The surface that the nanobody covers is a helical stretch near the N-terminus of a RelE/ParE family toxin from Aeromonas, the toxic half of a type II toxin-antitoxin system. Aspartates and glutamates are plentiful here, interspersed with nonpolar side chains, a tyrosine and an arginine.

The target sequence is: MNSFSLGWEDAALDDRGAIYEFLVEFNLEAAERTDRLIEEAAESLMLQPHRHPACSDGNGRKMVLTKIPFILIYSVDTKMNCVRVMRVFHQAQKIPKLDH

The starting nanobody is: QVQLVESGGGSVQAGGSLRLSCAASGRITWKTTRAWFRQAPGKERENVAVIKGYSGKTYYAESVKGRFTISRDNAKNTVYLQMNSLKPEDTAVYYCAASVKVINGLLKESDVRYWGQGTQVTVSS

Predicted starting complex, target first:
């Protein structure tokens, strides 16, 4: 079974940094656990990147995490065999509409 | 508790090089944005370099571009400032800093959450 490569757009890495910096002020263990779960969720996309629904605006796909209240927005490039995480949002955040 | 500890300061002739180090402890890790500021006598403290958490993307003040390089060693929770082609105007107290805000570019003092004690760099003619 061929897996996809996994990449992170700069905006997604910025999102991870903001989440981590927010959480570390309260609980280092929670910050580390949350970031580990984000990474693990993204890694799961490498095997079945199409299992999650497309976003309604047509810009990528949305994975809702079950163990922590976050959402990954990602795209799949089947020509390059690559999954790219574009954003990481808290479930309560209002997700901005993105232009393609 | 959070500590940022600078080292590597000293005196050098113009054209020389120094490497500053900043070890962090407590809640500050490689996942946190880190920066170097400096304050010359009689001047406001200015940001000279930034390295973002995660991405490692770097930003530099125009006055140091091409001469200074910020880098990090994640295992040691340490950031570095390699200063080459030093000039007398680089003479300042250099401060390590950490931010909890996501900023694309240089930081203002108000963006900084944690400061080090500072290390003196003196560049003689």
């Amino acid at each position: 079974m061929n897996s996809f490569s996994l990449g992170w757009e700069d905006a997604a890495l910025d999102d991870r940094g903001a989440i981590y910096e927010f959480l570390v002020e309260f609980n280092l263990e929670a910050a580390e656990r949350t970031d580990r779960l984000i990474e693990e969720a993204a890694e799961s996309l490498m095997l079945q990147p199409h299992r999650h629904p497309a976003c309604s605006d047509g810009n990528g796909r949305k994975m809702v995490l079950t163990k922590i209240p976050f959402i990954l927005i990602y795209s799949v490039d089947t020509k390059m065999n690559c999954v790219r995480v574009m954003r990481v949002f808290h479930q309560a955040q209002k997700i901005p509409k993105l232009d393609h | 508790q959070v500590q940022l500890v600078e080292s590597g300061g000293g005196s050098v002739q113009a054209g020389g090089s120094l490497r500053l180090s900043c070890a962090a402890s407590g809640r500050i890790t490689w996942k946190t944005t880190r920066a170097w500021f400096r304050q010359a006598p009689g001047k406001e403290r200015e940001n000279v370099a930034v390295i973002k958490g995660y991405s490692g993307k770097t930003y530099y003040a125009e006055s140091v571009k091409g001469r200074f390089t910020i880098s990090r060693d994640n295992a040691k929770n340490t950031v570095y400032l390699q200063m080459n082609s030093l000039k007398p105007e680089d003479t300042a107290v250099y401060y390590c800093a950490a931010s909890v805000k996501v900023i694309n570019g240089l930081l203002k003092e108000s963006d900084v959450r944690y400061w080090g004690q500072g290390t003196q760099v003196t560049v003689s003619s």

Residues are numbered sequentially along each chain, not by an antibody convention. All structures and effects come from comparing computed interfaces, and none is measured. Each variant is built on the best design so far, the baseline, and its mutations are kept only if it improves on that design. The first baseline is the starting nanobody, which has no reliable placement on the target.

Against the target, the Y54->R variant is predicted to perform worse than the baseline. It trades an aromatic ring in CDR2 for a flexible cation. A positive charge might seem suited to an acidic surface, but neither design docks convincingly, so contacts cannot explain the loss.

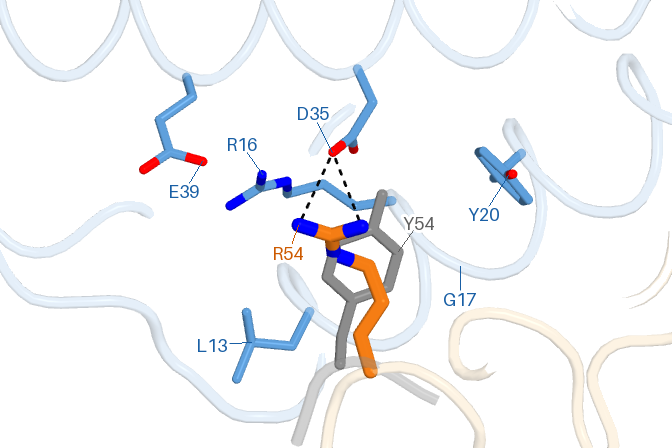
Y54->R near target L13, R16, G17, Y20, D35 and E39, with the old side chain gray, the new one orange and target residues blue, as in all close-ups. In every panel, a dashed line is a polar contact in that particular model; the description keeps to bonds found in a majority of the models.

The Y54->S/K57->Y variant is expected to bind the target worse. CDR2 loses a ring at one position and gains one in place of a charge at another. The placement stays uncertain, and the two effects cannot be separated.

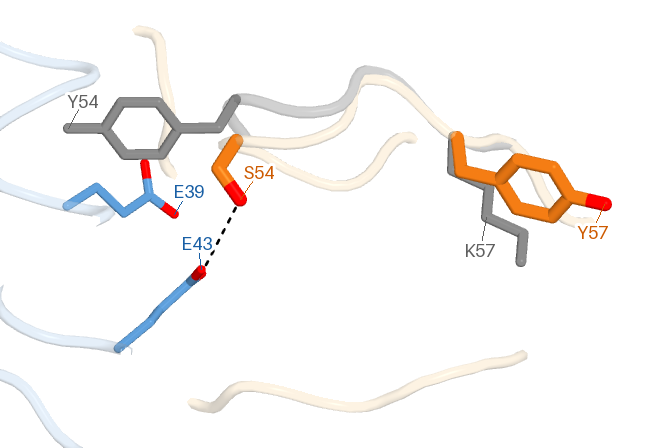
Y54->S/K57->Y with target E39 and E43, the old binder superposed on the new pose.

K31->F/T32->G in the binder, compared with the baseline, produces looser predicted binding. CDR1 exchanges a charge for a ring and gains a flexible glycine, but there is still no dependable interface to interpret.

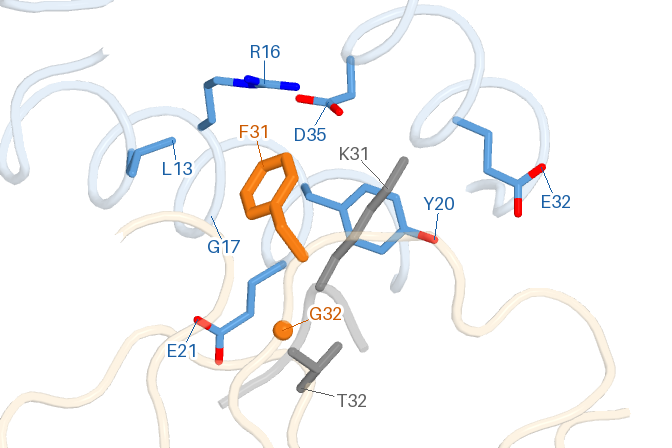
K31->F/T32->G with target L13, R16, G17, Y20, E21, E32 and D35.

Adding T29->E/Y54->A to the binder is expected to make binding weaker. An acid in CDR1 could be repelled by this surface, and alanine offers CDR2 little to pack with, though the unsettled pose confirms neither idea.

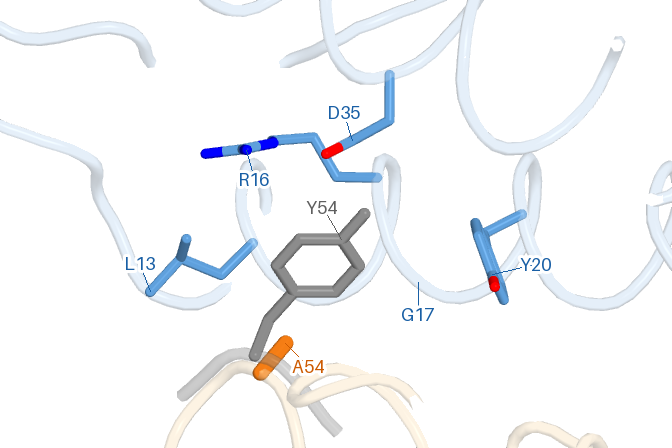
Y54->A with target L13, R16, G17, Y20 and D35.

Should the binder carry Y54->N, its predicted affinity falls. The pose is again unresolved, but with arginine and asparagine each tested alone, it seems that this CDR2 position prefers its ring to a polar replacement.

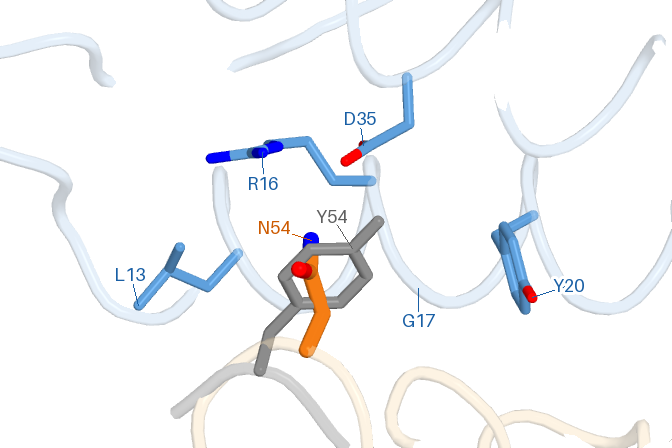
Y54->N with target L13, R16, G17, Y20 and D35.

The S55->G/V100->N variant is predicted to perform far better, and it becomes the baseline. A well-defined pose now appears, in which G55 of CDR2 grazes target L13 and N100 of CDR3 lies lightly against target E21 and E25. Such faint contacts hardly account for so large a gain. A polar amide may suit the glutamates better than valine does, and glycine may ease a turn, but the mutations arrive together.

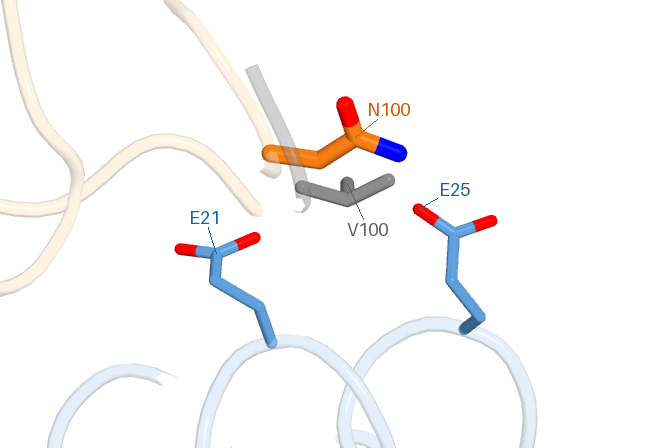
V100->N with target E21 and E25.

The K31->F/N104->W variant binds far worse in the prediction. In the baseline, K31 of CDR1 lies against target Y20 and forms salt bridges with E32 and D35, while N104 of CDR3 hydrogen-bonds to target D14. Bulky aromatics are poor substitutes as partners for carboxylates, which may be why the defined pose disappears.

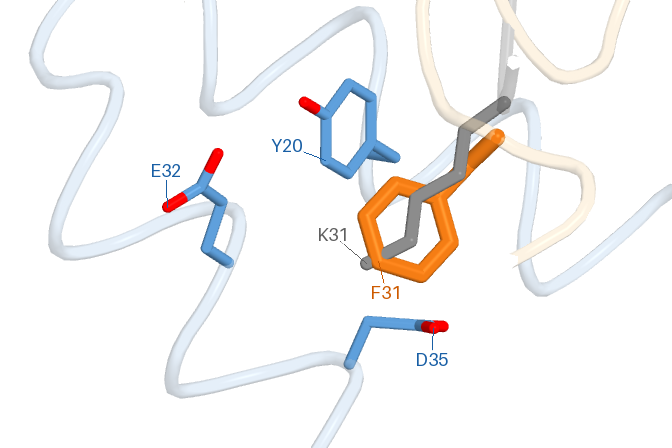
K31->F with target Y20, E32 and D35.

K52->N/Y114->W produces much looser modelled binding. K52 of CDR2 gives up its salt bridge with target D14, and Y114 of CDR3 its faint touch on target E25. Neither replacement keeps a stable contact. The shorter, neutral asparagine is the likelier cause, although it is not tested alone.

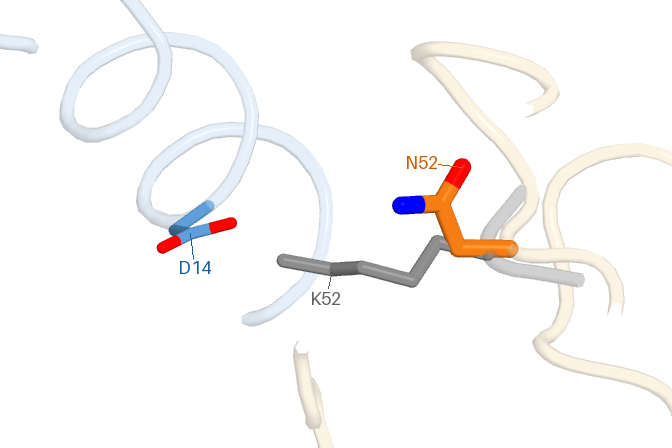
K52->N with target D14.

Adding Y54->F should make predicted binding tighter, and the mutation joins the baseline. The CDR2 tyrosine rests on target L13, R16, G17, Y20 and D35, and hydrogen-bonds to D35. Phenylalanine keeps the packing and loses only that bond. Target G17, lacking a side chain, leaves room for a flat ring against the helix, and the hydroxyl perhaps costs more to strip of water than its bond repays.

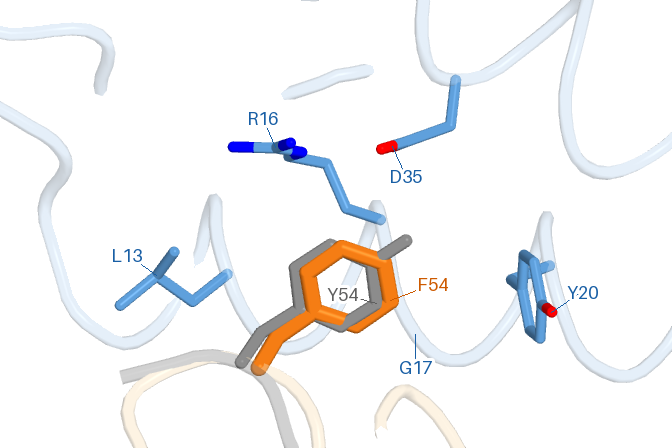
Y54->F with target L13, R16, G17, Y20 and D35.

Should the binder carry N100->Q, its computed affinity holds about steady. The longer amide still leans on target E21 and adds hydrogen bonds to E21 and E25, while binder T32 stops packing against E21. The gain and loss may cancel, and N100 stays.

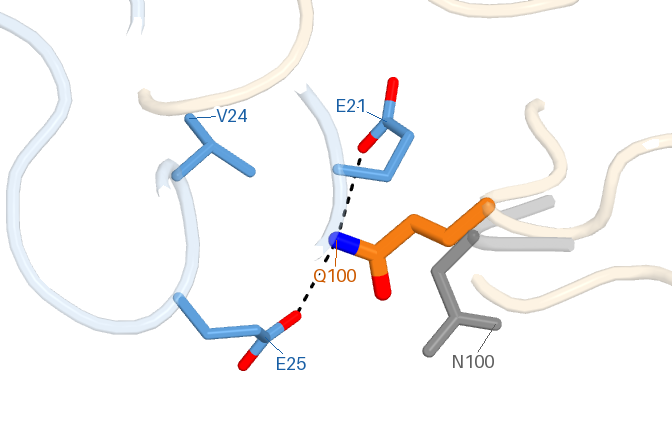
N100->Q with target E21, V24 and E25.

Against the target, the T32->R/F54->Q variant is predicted to perform far worse, and the nanobody adopts a different pose. Binder T32 had packed against and hydrogen-bonded to target E21, whereas R32 pairs with D10 and touches L13. Q54 leaves the ring's site for target E39. A new salt bridge apparently cannot make up for the lost arrangement.

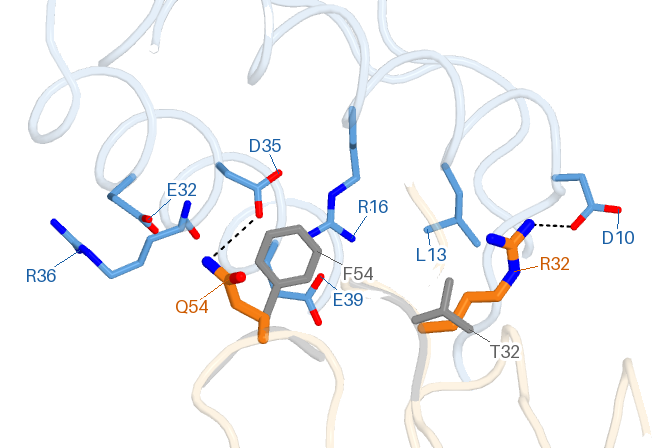
T32->R/F54->Q with target D10, L13, R16, E32, D35, R36 and E39, the old binder superposed on the new pose.

The R34->M/G55->S variant is expected to bind about as well as the baseline and is not kept. Position 34 of CDR1 has no lasting target contact in either form, and S55 sits more fully on target L13. Binder R27 gains packing with target L28, while binder T29 and T32 let go of target Y20 and E21. Since serine can return, the earlier large gain may owe more to position 100 than to G55.

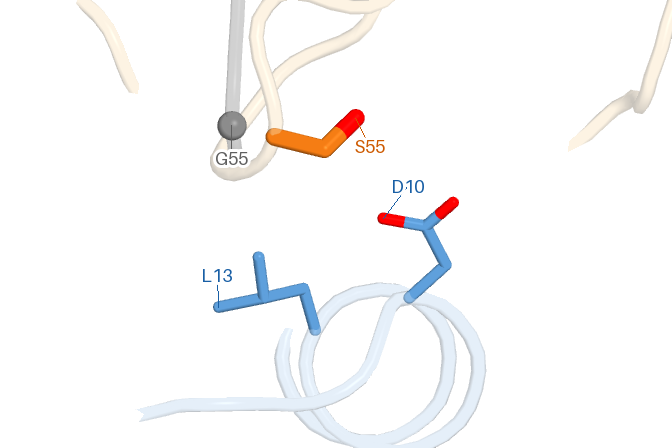
G55->S with target D10 and L13.

S99->L/N100->R in CDR3 produces tighter predicted binding, and both mutations enter the baseline. Leucine, like serine, only brushes target E21. Where asparagine simply rested on E21, arginine forms a salt bridge with it and extends along target V24 and E25. Charge combined with reach probably supplies the gain, though a contribution from L99 cannot be excluded.

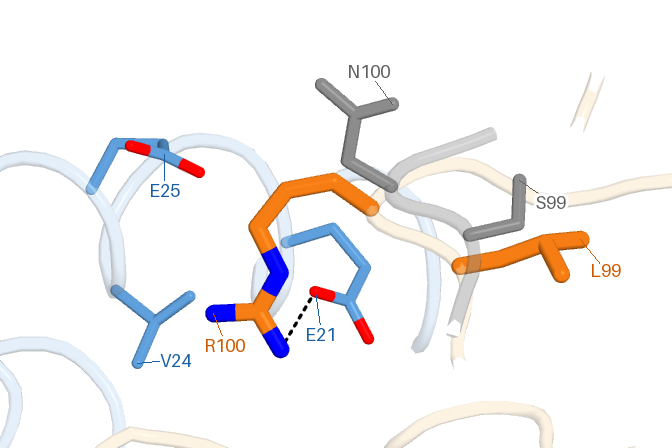
S99->L/N100->R with target E21, V24 and E25.

Adding R27->N should make no real difference to modelled binding, and R27 stays. This CDR1 arginine hydrogen-bonds to the backbone of target V24 and E25, while asparagine only skims V24. Binder T32 also loses its hold on target E21. These contacts appear dispensable, perhaps because water can readily replace them.

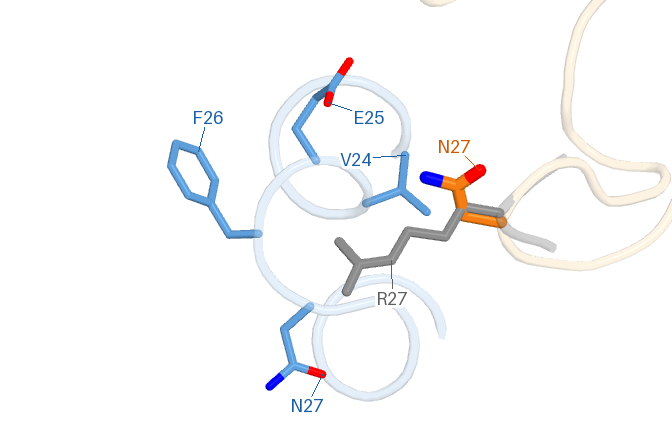
R27->N with target V24, E25, F26 and N27.

Should the binder carry T32->N/F54->D, its predicted affinity falls steeply. No reliable pose remains in place of the one where T32 met target E21 and F54 lay across the helix. Aspartate removes the ring and would bring negative charge near target D35, a plausible cause, although N32 may share the blame.

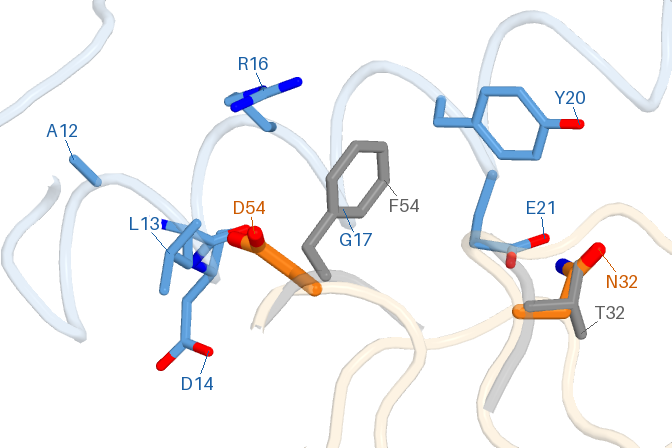
T32->N/F54->D with target A12, L13, D14, R16, G17, Y20 and E21, the variant superposed on the earlier design's pose.

The K57->P/Y114->F variant is computed to perform far worse. K57 of CDR2 loses its salt bridge with target D10, position 114 loses its slight contact with target E25, and neither new residue engages the target steadily. Binder K31 gains packing on target D35, but binder R27 releases the E25 backbone and T32 releases E21. Proline, which removes the charge and may distort the loop, is the stronger suspect.

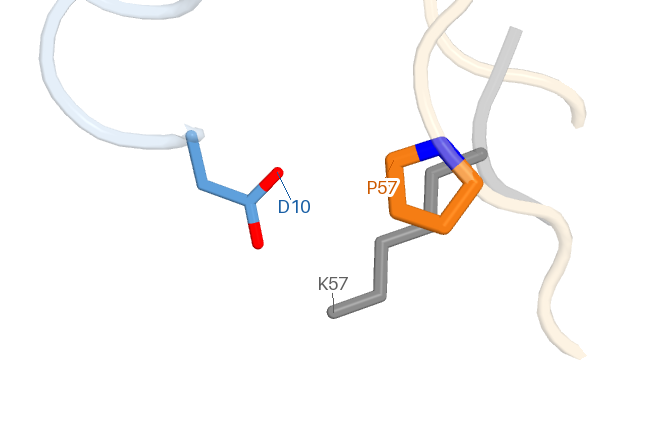
K57->P with target D10.

The F54->W/K57->Y variant is predicted to bind much worse. Tryptophan covers the same target residues as phenylalanine, while Y57 meets target D10 through packing and a hydrogen bond instead of a salt bridge. Binder T32 again parts from target E21. The loss may reflect the missing charge, an oversized ring, or both.

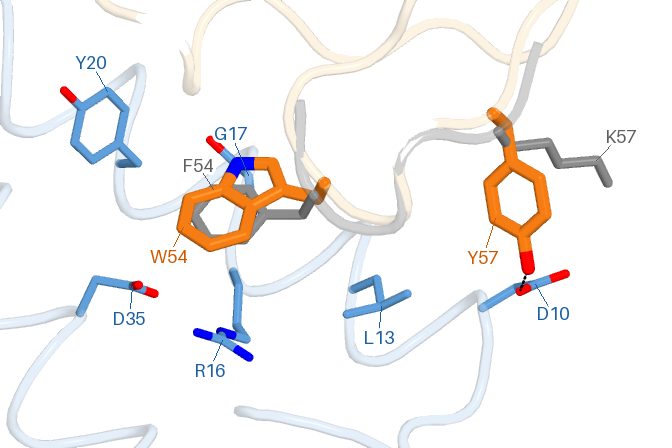
F54->W/K57->Y with target D10, L13, R16, G17, Y20 and D35.

G55->S/R100->G produces looser computed binding. S55 again settles on target L13, but G100 offers only a backbone hydrogen bond to target E21 in place of arginine's salt bridge and packing. CDR1 rearranges: R27 pairs with target E25, T32 trades its bond to E21 for packing on Y20, and the T33 backbone bonds to E21. Binder V102 lifts off target D14 and G17. Since S55 was tolerated before, the missing arginine probably explains the decline.

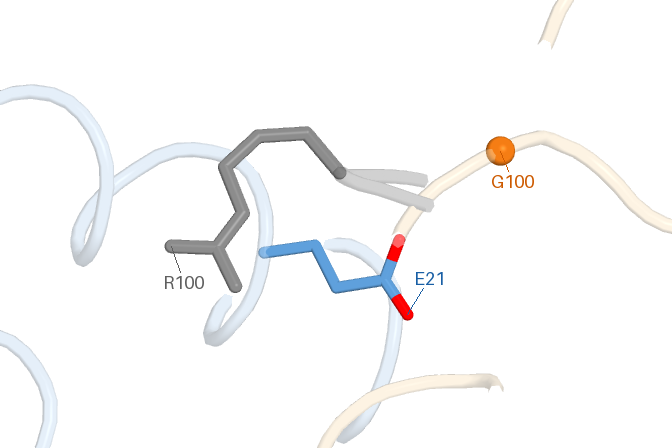
R100->G with target E21, the old binder superposed on the new pose.

Adding R27->L/T32->L is expected to make binding far weaker. L27 loses arginine's bonds to the target backbone and only grazes target V24 and L28, while L32 packs on target Y20 and E21 without threonine's hydrogen bond. The backbone of binder K101 gains a bond to E21, but R100 loses its salt bridge there and its packing on V24. Position 27 tolerated asparagine, so the bulkier L32 may be displacing R100, though neither leucine is tested alone.

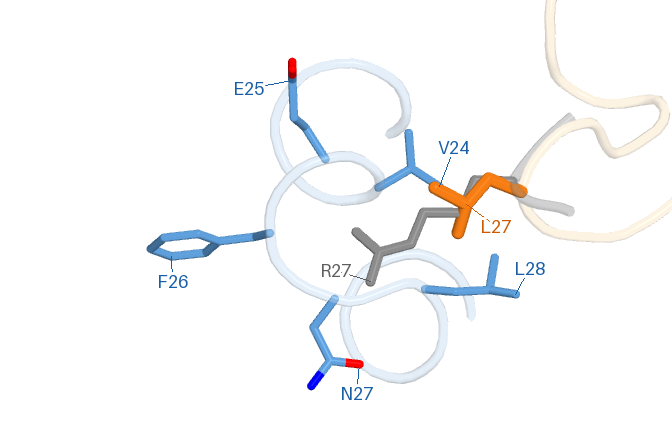
R27->L with target V24, E25, F26, N27 and L28.

The best design overall carries Y54->F/S55->G/S99->L/V100->R. It has a confidently modelled interface and is predicted to bind far better than the starting nanobody.

Its sequence is: QVQLVESGGGSVQAGGSLRLSCAASGRITWKTTRAWFRQAPGKERENVAVIKGFGGKTYYAESVKGRFTISRDNAKNTVYLQMNSLKPEDTAVYYCAALRKVINGLLKESDVRYWGQGTQVTVSS

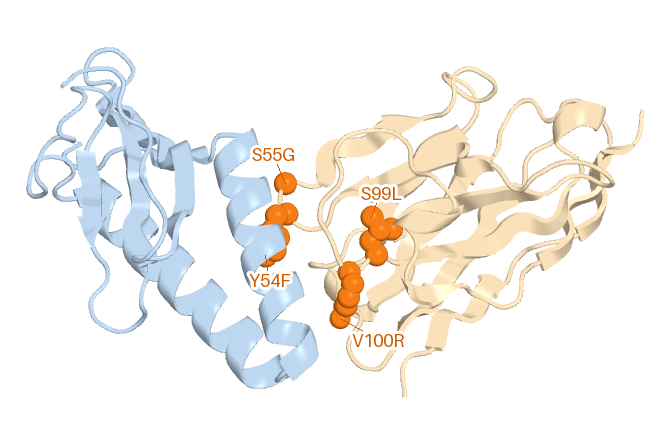
The whole final complex, with the target pale blue, the binder pale orange and the side chains that differ from the start as orange spheres.

The predictions favor a nonpolar ring surrounded by positive charges. Phenylalanine is the preferred residue at binder position 54, lying over target L13, R16, G17, Y20 and D35. Long cationic side chains answer the target's acids: K31 for E32 and D35, K52 for D14, K57 for D10, and R100 for E21. The evidence for the lysines comes only from paired mutations, as does that for keeping the small, polar T32 beside target E21 and N104 beside D14. Binder T29 adds a hydrogen bond to target Y20, and V102 packs on D14, G17 and A18. Positions 27, 34 and 55 appear more forgiving.

The predictions disfavor small, polar or charged replacements for the ring at 54, removal of the interface lysines' charges, bulk at 32, and valine or glycine at 100. Extra hydrogen bonds do not by themselves improve predicted binding to this surface, which seems to reward a well-seated ring and well-placed charges more.